# Reading an antibody interface with a DUF4878 domain-containing protein

The starting design is an antibody Fv that uses both chains to sit on a DUF4878 domain-containing protein from an Acidobacteriota bacterium. VH lies along an arginine-rich helix, while VL reaches the target's N-terminus and a neighboring patch of strands and loops.

Target sequence: MLVMLALLAPAGDAAGPDLQSSTATESADQTAIRKVIGDYAKAIENKDLDLFKAVKPSLSADEERRARTAFASIQSQVVKITFLSIDVKEHQAVVKVTRRDTINGSIPGAFPQTFNMSKGRTGWVIDEIGR

Starting design: VH: DVQLQESGPSLVKPSQTLSLTCSVTGDSITNRNWSWIRKFPGNRLEYMGYVFKDGDTYYNPSLKSRISITRDTSKNQYYLDLNSVTTEDTATYYCANLPLDYWGQGTLVTVSA VL: DIVLTQSPATLSVTPGNSVSLSCRASQSVIYLLHWYQQKSHESPRLLIKFANQLQSGIPSRFSGSGSGTDFTLSINSVETEDFGMYFCQQTDEEPSTFGGGTKLEIK

Backbone model:
Amino acid sequence: MLVMLALLAPAGDAAGPDLQSSTATESADQTAIRKVIGDYAKAIENKDLDLFKAVKPSLSADEERRARTAFASIQSQVVKITFLSIDVKEHQAVVKVTRRDTINGSIPGAFPQTFNMSKGRTGWVIDEIGR
Amino acid sequence: DVQLQESGPSLVKPSQTLSLTCSVTGDSITNRNWSWIRKFPGNRLEYMGYVFKDGDTYYNPSLKSRISITRDTSKNQYYLDLNSVTTEDTATYYCANLPLDYWGQGTLVTVSA
Amino acid sequence: DIVLTQSPATLSVTPGNSVSLSCRASQSVIYLLHWYQQKSHESPRLLIKFANQLQSGIPSRFSGSGSGTDFTLSINSVETEDFGMYFCQQTDEEPSTFGGGTKLEIK
């Protein structure tokens, strides 16, 4: 378990609605969602388990263990997120990205991730991460 | 450099507990994560489980509740206990760090009546 | 569990020739695939980590490639000390799993 990339669900259905034309409310949600996923990338890069738990409060003990194993096994990691879609429906969102890691100075490749997110009283959080 | 060495019985009877020791030199066991791996006859490798440097453990679900991995930090050793063994547990057992770049030499354990 | 299928089971080669060993995963493991060598009466030795990163101290005739489900270990100009077993390992999903191995033997 060298990289925090648990398959928490079957290959994700990203059948959510497309991104809407920008409005003030939808733009604010998209900006906040991008920040949360940016913090997810920073948590991995900095091996910051507290930040990881802050962006994904539902992090299970198994997921935390996998993150700790990956952090211990990698000397340096850079995570670049490219957003493909951000589909917001009320207080839920489905975000599809391409993620590219640089691990120990080498780029093994890019891969897709799908984030299932929800908005609570304290803001947007990640509920599930799929492929 | 870290070195690991397995020790324990080479023969265990069915239904007994298999107990192995990994002795670590070159670093404190509280500084790293440690694993047990076994290789069956026919070259099939199985990741059995690991213990974190803070003492937290993970066990392969295929071993269910039969496995226990523990440490003695004063002796710089960690241990494998596998309960209720059968002939299907006959294998060469390896200790290793996580991520598996340092391995012990392996010890063959035969389970037979 | 993720199943890793290695092929061929046995590969006979004359020293000096190059070979490729295959590892296929039952589902994508992205780049979380590692290669080990095990010679007779020795413990496994890490060769390649993260699909294509050569471990320190391993000769440059070894290389890894692939991502997702299909991975290859290549040995350029096989030397007599290269004969033995080769295993792949995935670390994407717990429990971590190993392939069944490829035996590299002298022709």

Every structure and binding outcome here comes from prediction rather than measurement. Numbering is sequential along each chain. Binder residues carry a VH or VL label, and unlabeled residues are the target's.

On the helix, VH Asp54 and VH Asp56 form salt bridges with Arg68, and VL Glu94 forms one with Arg65. VH Tyr50, VH Phe52 and VH Tyr58 gather around Arg65, while CDR-H3 rests on Thr69 and Ser73. Across the interface, VL Tyr31 and VL Phe50 meet a largely hydrophobic surface around Ile103.

## Around Arg65 and CDR-L2

The first design combines VH Y58E with VL F50L, and the pair appears to compromise predicted binding severely. Beforehand, VH Tyr58 lies against Arg65, and VL Phe50 covers Ile74 and Ile103. The new design cannot be placed reliably on the target, so its contacts are unknown. Losing both aromatic surfaces is a plausible cause, but neither change can be singled out. The start remains the running best.

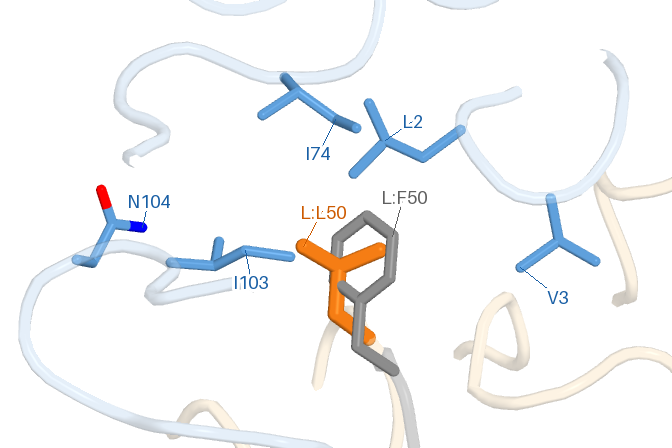
VL F50L is shown near Leu2, Ile74 and Ile103, with the old side chain gray, the new one orange and the target's residues blue. These views use one predicted model apiece and draw its polar contacts as dashes; a bond that most other predictions lack is treated as absent in the text.

When VH F52Y and VL E93F are introduced together, predicted binding is greatly weakened. VH Phe52 normally touches Arg65, Arg68 and Thr69, whereas VL Glu93 has no consistent partner. Again no dependable pose emerges, so it is unclear whether the added hydroxyl or the swap of a charge for a ring is responsible. Both changes are dropped.

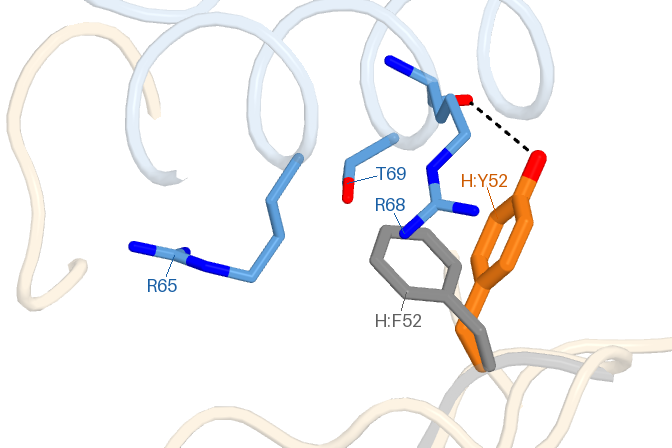
VH F52Y is shown with Arg65, Arg68 and Thr69.

With VL E94F alone, modelled binding is down against the running best. The glutamate pairs with Arg65 and lies against Met1 and Arg66. Phenylalanine only leans on Arg65, and VH Phe52 loses its own contact with that arginine. A negative charge seems to suit this basic spot better than a ring does, and the glutamate stays.

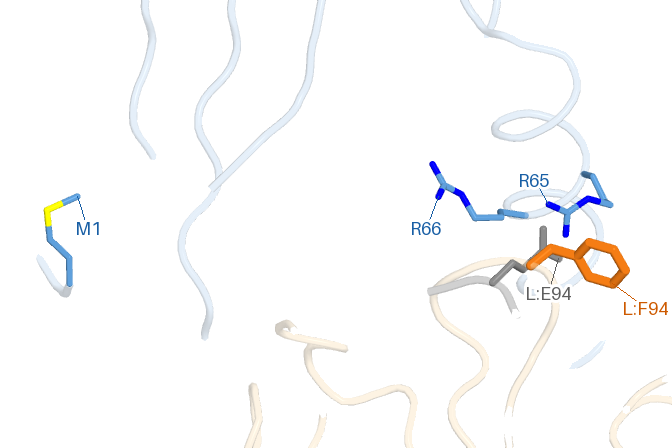
VL E94F is shown with Met1, Arg65 and Arg66.

Next, VH F52M with VL N52L appears to boost predicted binding. The methionine keeps the phenylalanine's contacts with Arg68 and Thr69 but gives up Arg65. VL Leu52, like the asparagine before it, only grazes Ile107 and Pro108, and VL Ile30 loses touch with Arg131. The contacts do not explain the gain or assign it to either change. Both go forward in the new running best.

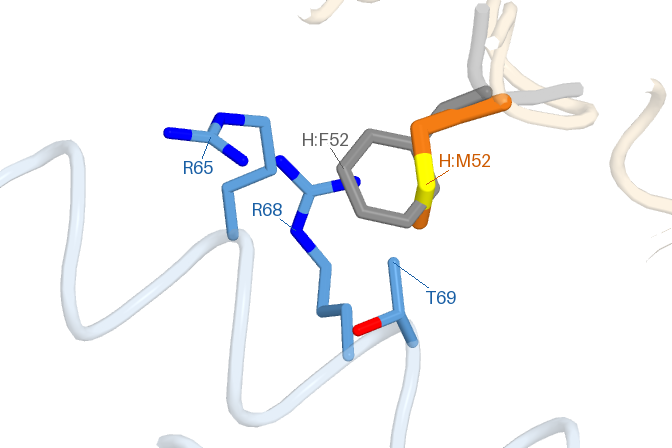
VH F52M is shown with Arg65, Arg68 and Thr69.

## Ala72, Ser73 and the VL contacts

When VH P99N is introduced into the running best, predicted binding improves. Both proline and asparagine sit against Ser73, and VL Ile30 regains Arg131. Asparagine frees the backbone and offers hydrogen-bond donors that proline lacks, which may suit a polar neighbor. The change is kept.

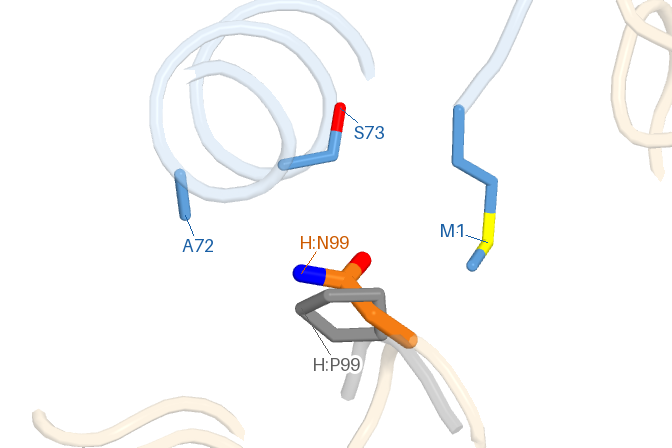
VH P99N is shown with Met1, Ala72 and Ser73.

With VL F50G and VL D92Q, computed binding is far below the running best. Glycine gives up the ring's packing against Ile74 and Ile103 and merely brushes Pro108. Glutamine keeps a backbone hydrogen bond to Arg66 but loses the aspartate's salt bridge with Arg131. VL Gln53 also lets go of Ile103, as VL Ile30 does of Arg131. A new hydrogen bond from VH Asn99 to Ser73 apparently cannot offset all this, and neither change is kept.

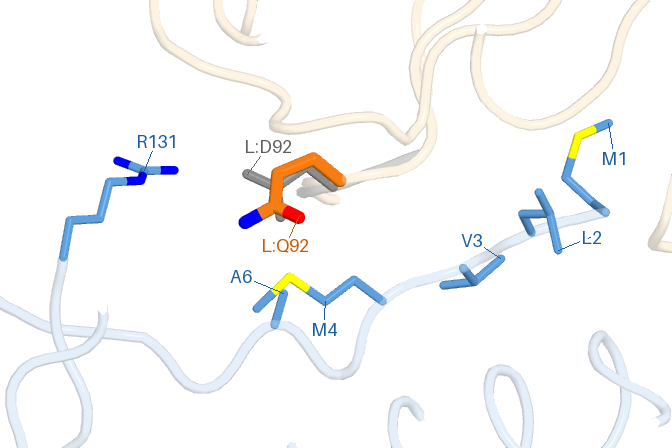
VL D92Q is shown with Arg131 and N-terminal residues including Met1 and Leu2.

VH N33F appears to strengthen predicted binding. The asparagine hardly reaches Ala72, whereas phenylalanine lies across Arg68, Thr69 and Ala72. VH Met52 gives up Thr69, but VH Tyr50 gains a hydrogen bond to it, and VH Leu98 picks up Ala72 and Ser73. The ring probably fills spare room against the helix and helps its neighbors settle. This design becomes the running best.

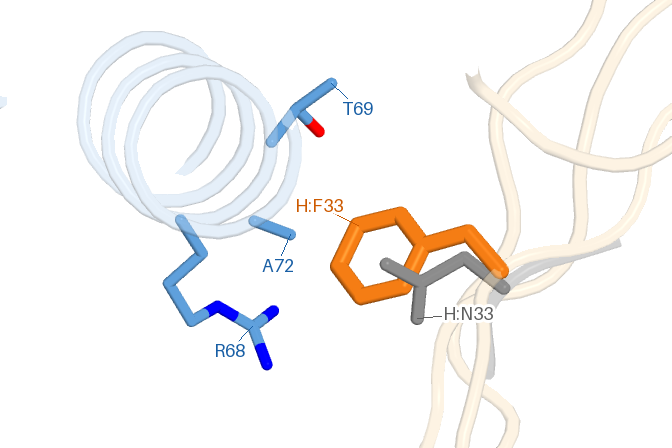
VH N33F is shown with Arg68, Thr69 and Ala72.

When VH F33W follows at the same position, predicted binding is weakened. Tryptophan touches the same target residues as phenylalanine. However, VH Tyr50 loses its hydrogen bond to Arg65 and its packing against Thr69, and VL Glu94 no longer rests on Arg66. The larger ring seems to disturb the surrounding fit, so phenylalanine is retained.

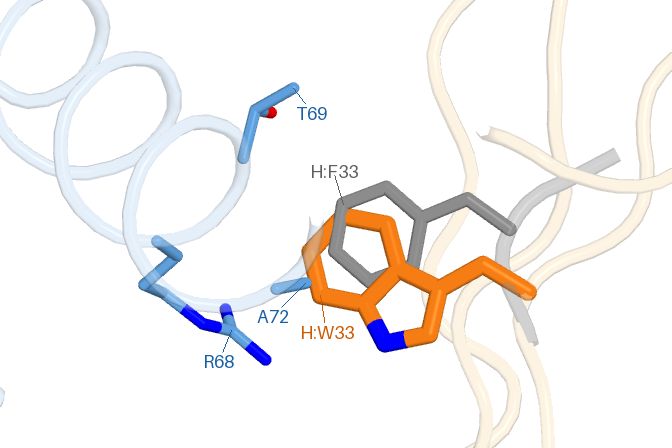
VH F33W is shown with Arg68, Thr69 and Ala72.

## CDR-L1 and its surroundings

With VL H34I, modelled binding is flat against the running best. Neither side chain holds a lasting contact with the target. Elsewhere, VH Asn99 gains a hydrogen bond to Ser73 and VL Thr91 meets Leu2, while VH Leu98 loses Ala72 and Ser73. These shifts may roughly cancel, and the histidine stays.

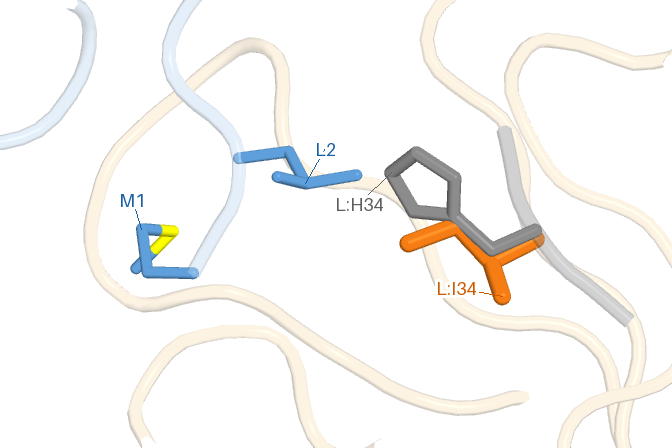
VL H34I is shown with Met1 and Leu2.

VL Y31F together with VL A51V appears neutral in the predictions. Phenylalanine loses the tyrosine's hydrogen bond and packing with Asp101 but still covers Ile103, Pro108 and Phe111. VL position 51 has no regular partner as either alanine or valine. This suggests that the ring matters more than its hydroxyl, although the paired change leaves some doubt. Neither is carried forward.

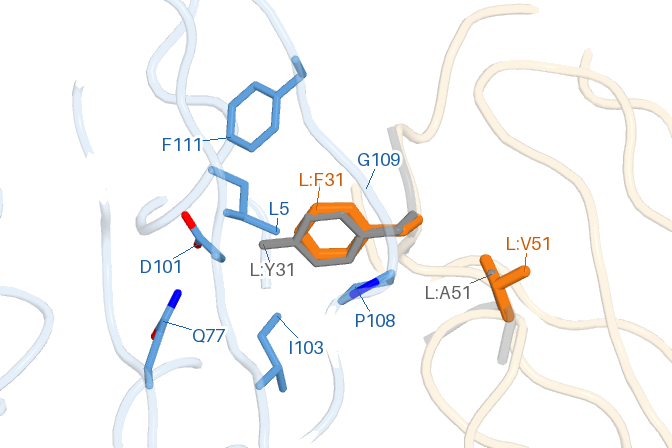
VL Y31F and VL A51V are shown near Asp101, Ile103, Pro108 and Phe111.

## The helix face at Thr69

When VH L98A is introduced, predicted binding falls sharply. Leucine spans Thr69, Ala72 and Ser73, while alanine keeps no stable contact, and VH Asn99 loses its hydrogen bond to the Ser73 backbone. A methyl group is probably too short to reach the helix. The running best is unchanged.

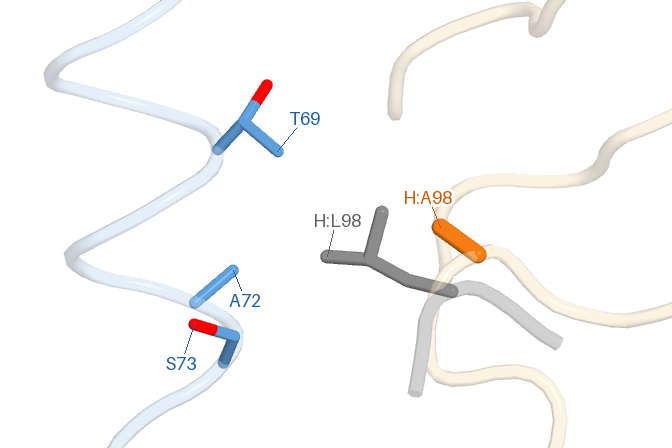
VH L98A is shown with Thr69, Ala72 and Ser73.

With VH L98V, computed binding is also down, though less steeply. Valine only skims Thr69 and Ser73. VH Asn99 trades its bond to the Ser73 backbone for another hydrogen bond to that residue, and VL Leu32 gains Leu5. The order of leucine, then valine, then alanine fits a need for hydrophobic reach, and leucine stays.

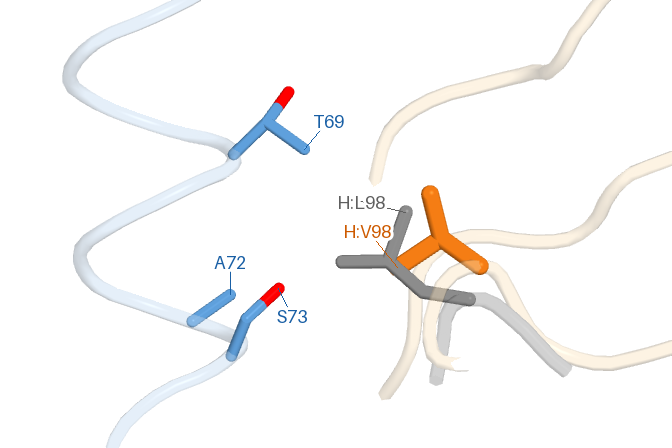
VH L98V is shown with Thr69, Ala72 and Ser73.

VH L98R with VL Y31L appears to compromise predicted binding badly, and no trustworthy pose remains. Arginine brings a long, charged side chain to where leucine meets the helix, and the VL change removes the ring covering Ile103, Pro108 and Phe111. Either could be costly, and both are discarded.

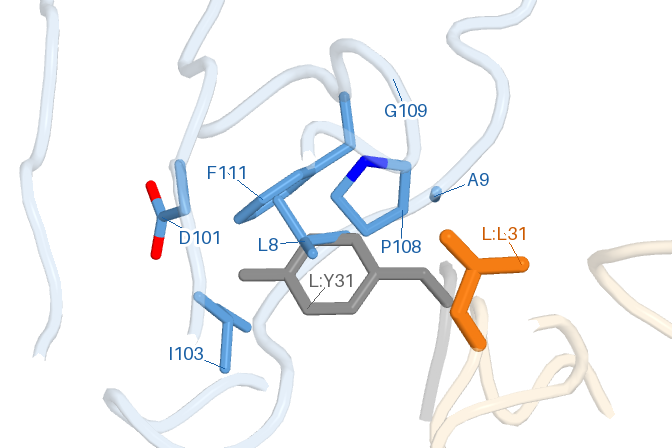
VL Y31L is shown near Asp101, Ile103, Pro108 and Phe111.

When VH Y50Q is introduced, predicted binding is left essentially unchanged. Glutamine keeps the hydrogen bond to Thr69 but loses the tyrosine's packing there and its bond to Arg65. Contacts also lapse between VH Met52 and Arg68, VH Leu98 and Thr69, and VL Asp92 and Arg66. Why these losses cost so little is unclear. The change is not adopted.

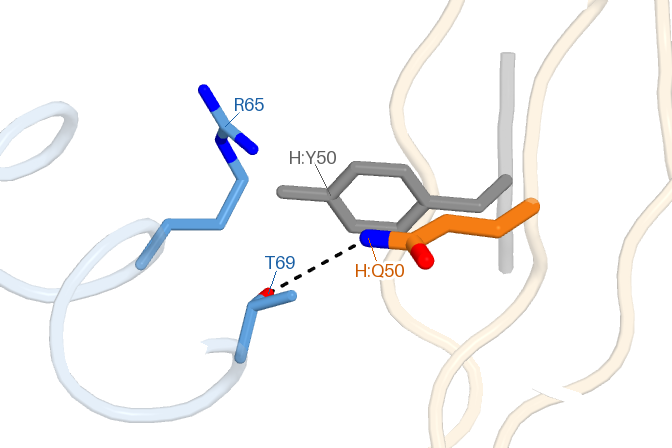
VH Y50Q is shown with Arg65 and Thr69.

## The whole interface

The best design overall carries VH N33F, VH F52M, VH P99N and VL N52L. It is predicted to bind far better than the start, and its interface is modelled with confidence.

Final design: VH: DVQLQESGPSLVKPSQTLSLTCSVTGDSITNRFWSWIRKFPGNRLEYMGYVMKDGDTYYNPSLKSRISITRDTSKNQYYLDLNSVTTEDTATYYCANLNLDYWGQGTLVTVSA VL: DIVLTQSPATLSVTPGNSVSLSCRASQSVIYLLHWYQQKSHESPRLLIKFALQLQSGIPSRFSGSGSGTDFTLSINSVETEDFGMYFCQQTDEEPSTFGGGTKLEIK

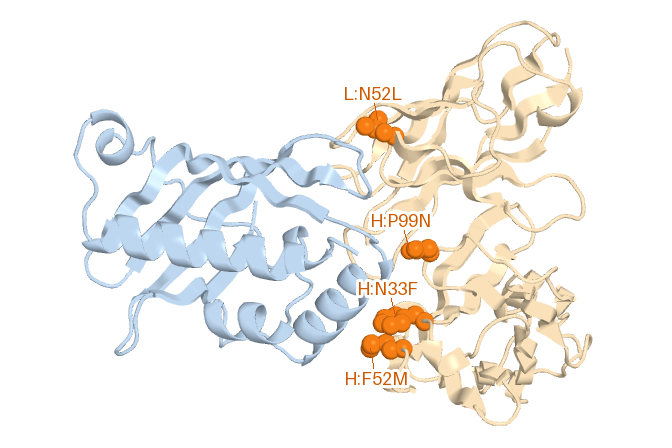
The final complex is shown with the target pale blue, the binder pale orange and the side chains that differ from the start as orange spheres.

The predictions favor well-sized hydrophobic side chains against the helix from Arg68 to Ser73, namely phenylalanine at VH 33 and leucine at VH 98, with asparagine at VH 99 bonding to the Ser73 backbone. They also favor glutamate at VL 94, beside Arg65 and Arg66. VH Asp54 and VH Asp56 pair with Arg68, though neither is varied here, and VH Met52 and VL Leu52 are supported only as a pair.

Around Ile103, aromatic rings at VL 31 and VL 50 look worth keeping, as does VH Tyr58 on Arg65, although that evidence comes from combined changes. VH 50, VL 34 and the hydroxyl of VL Tyr31 appear more forgiving. The clearest things to avoid, by these predictions, are shortening VH Leu98, enlarging VH Phe33 to tryptophan and replacing the charge of VL Glu94 with a ring.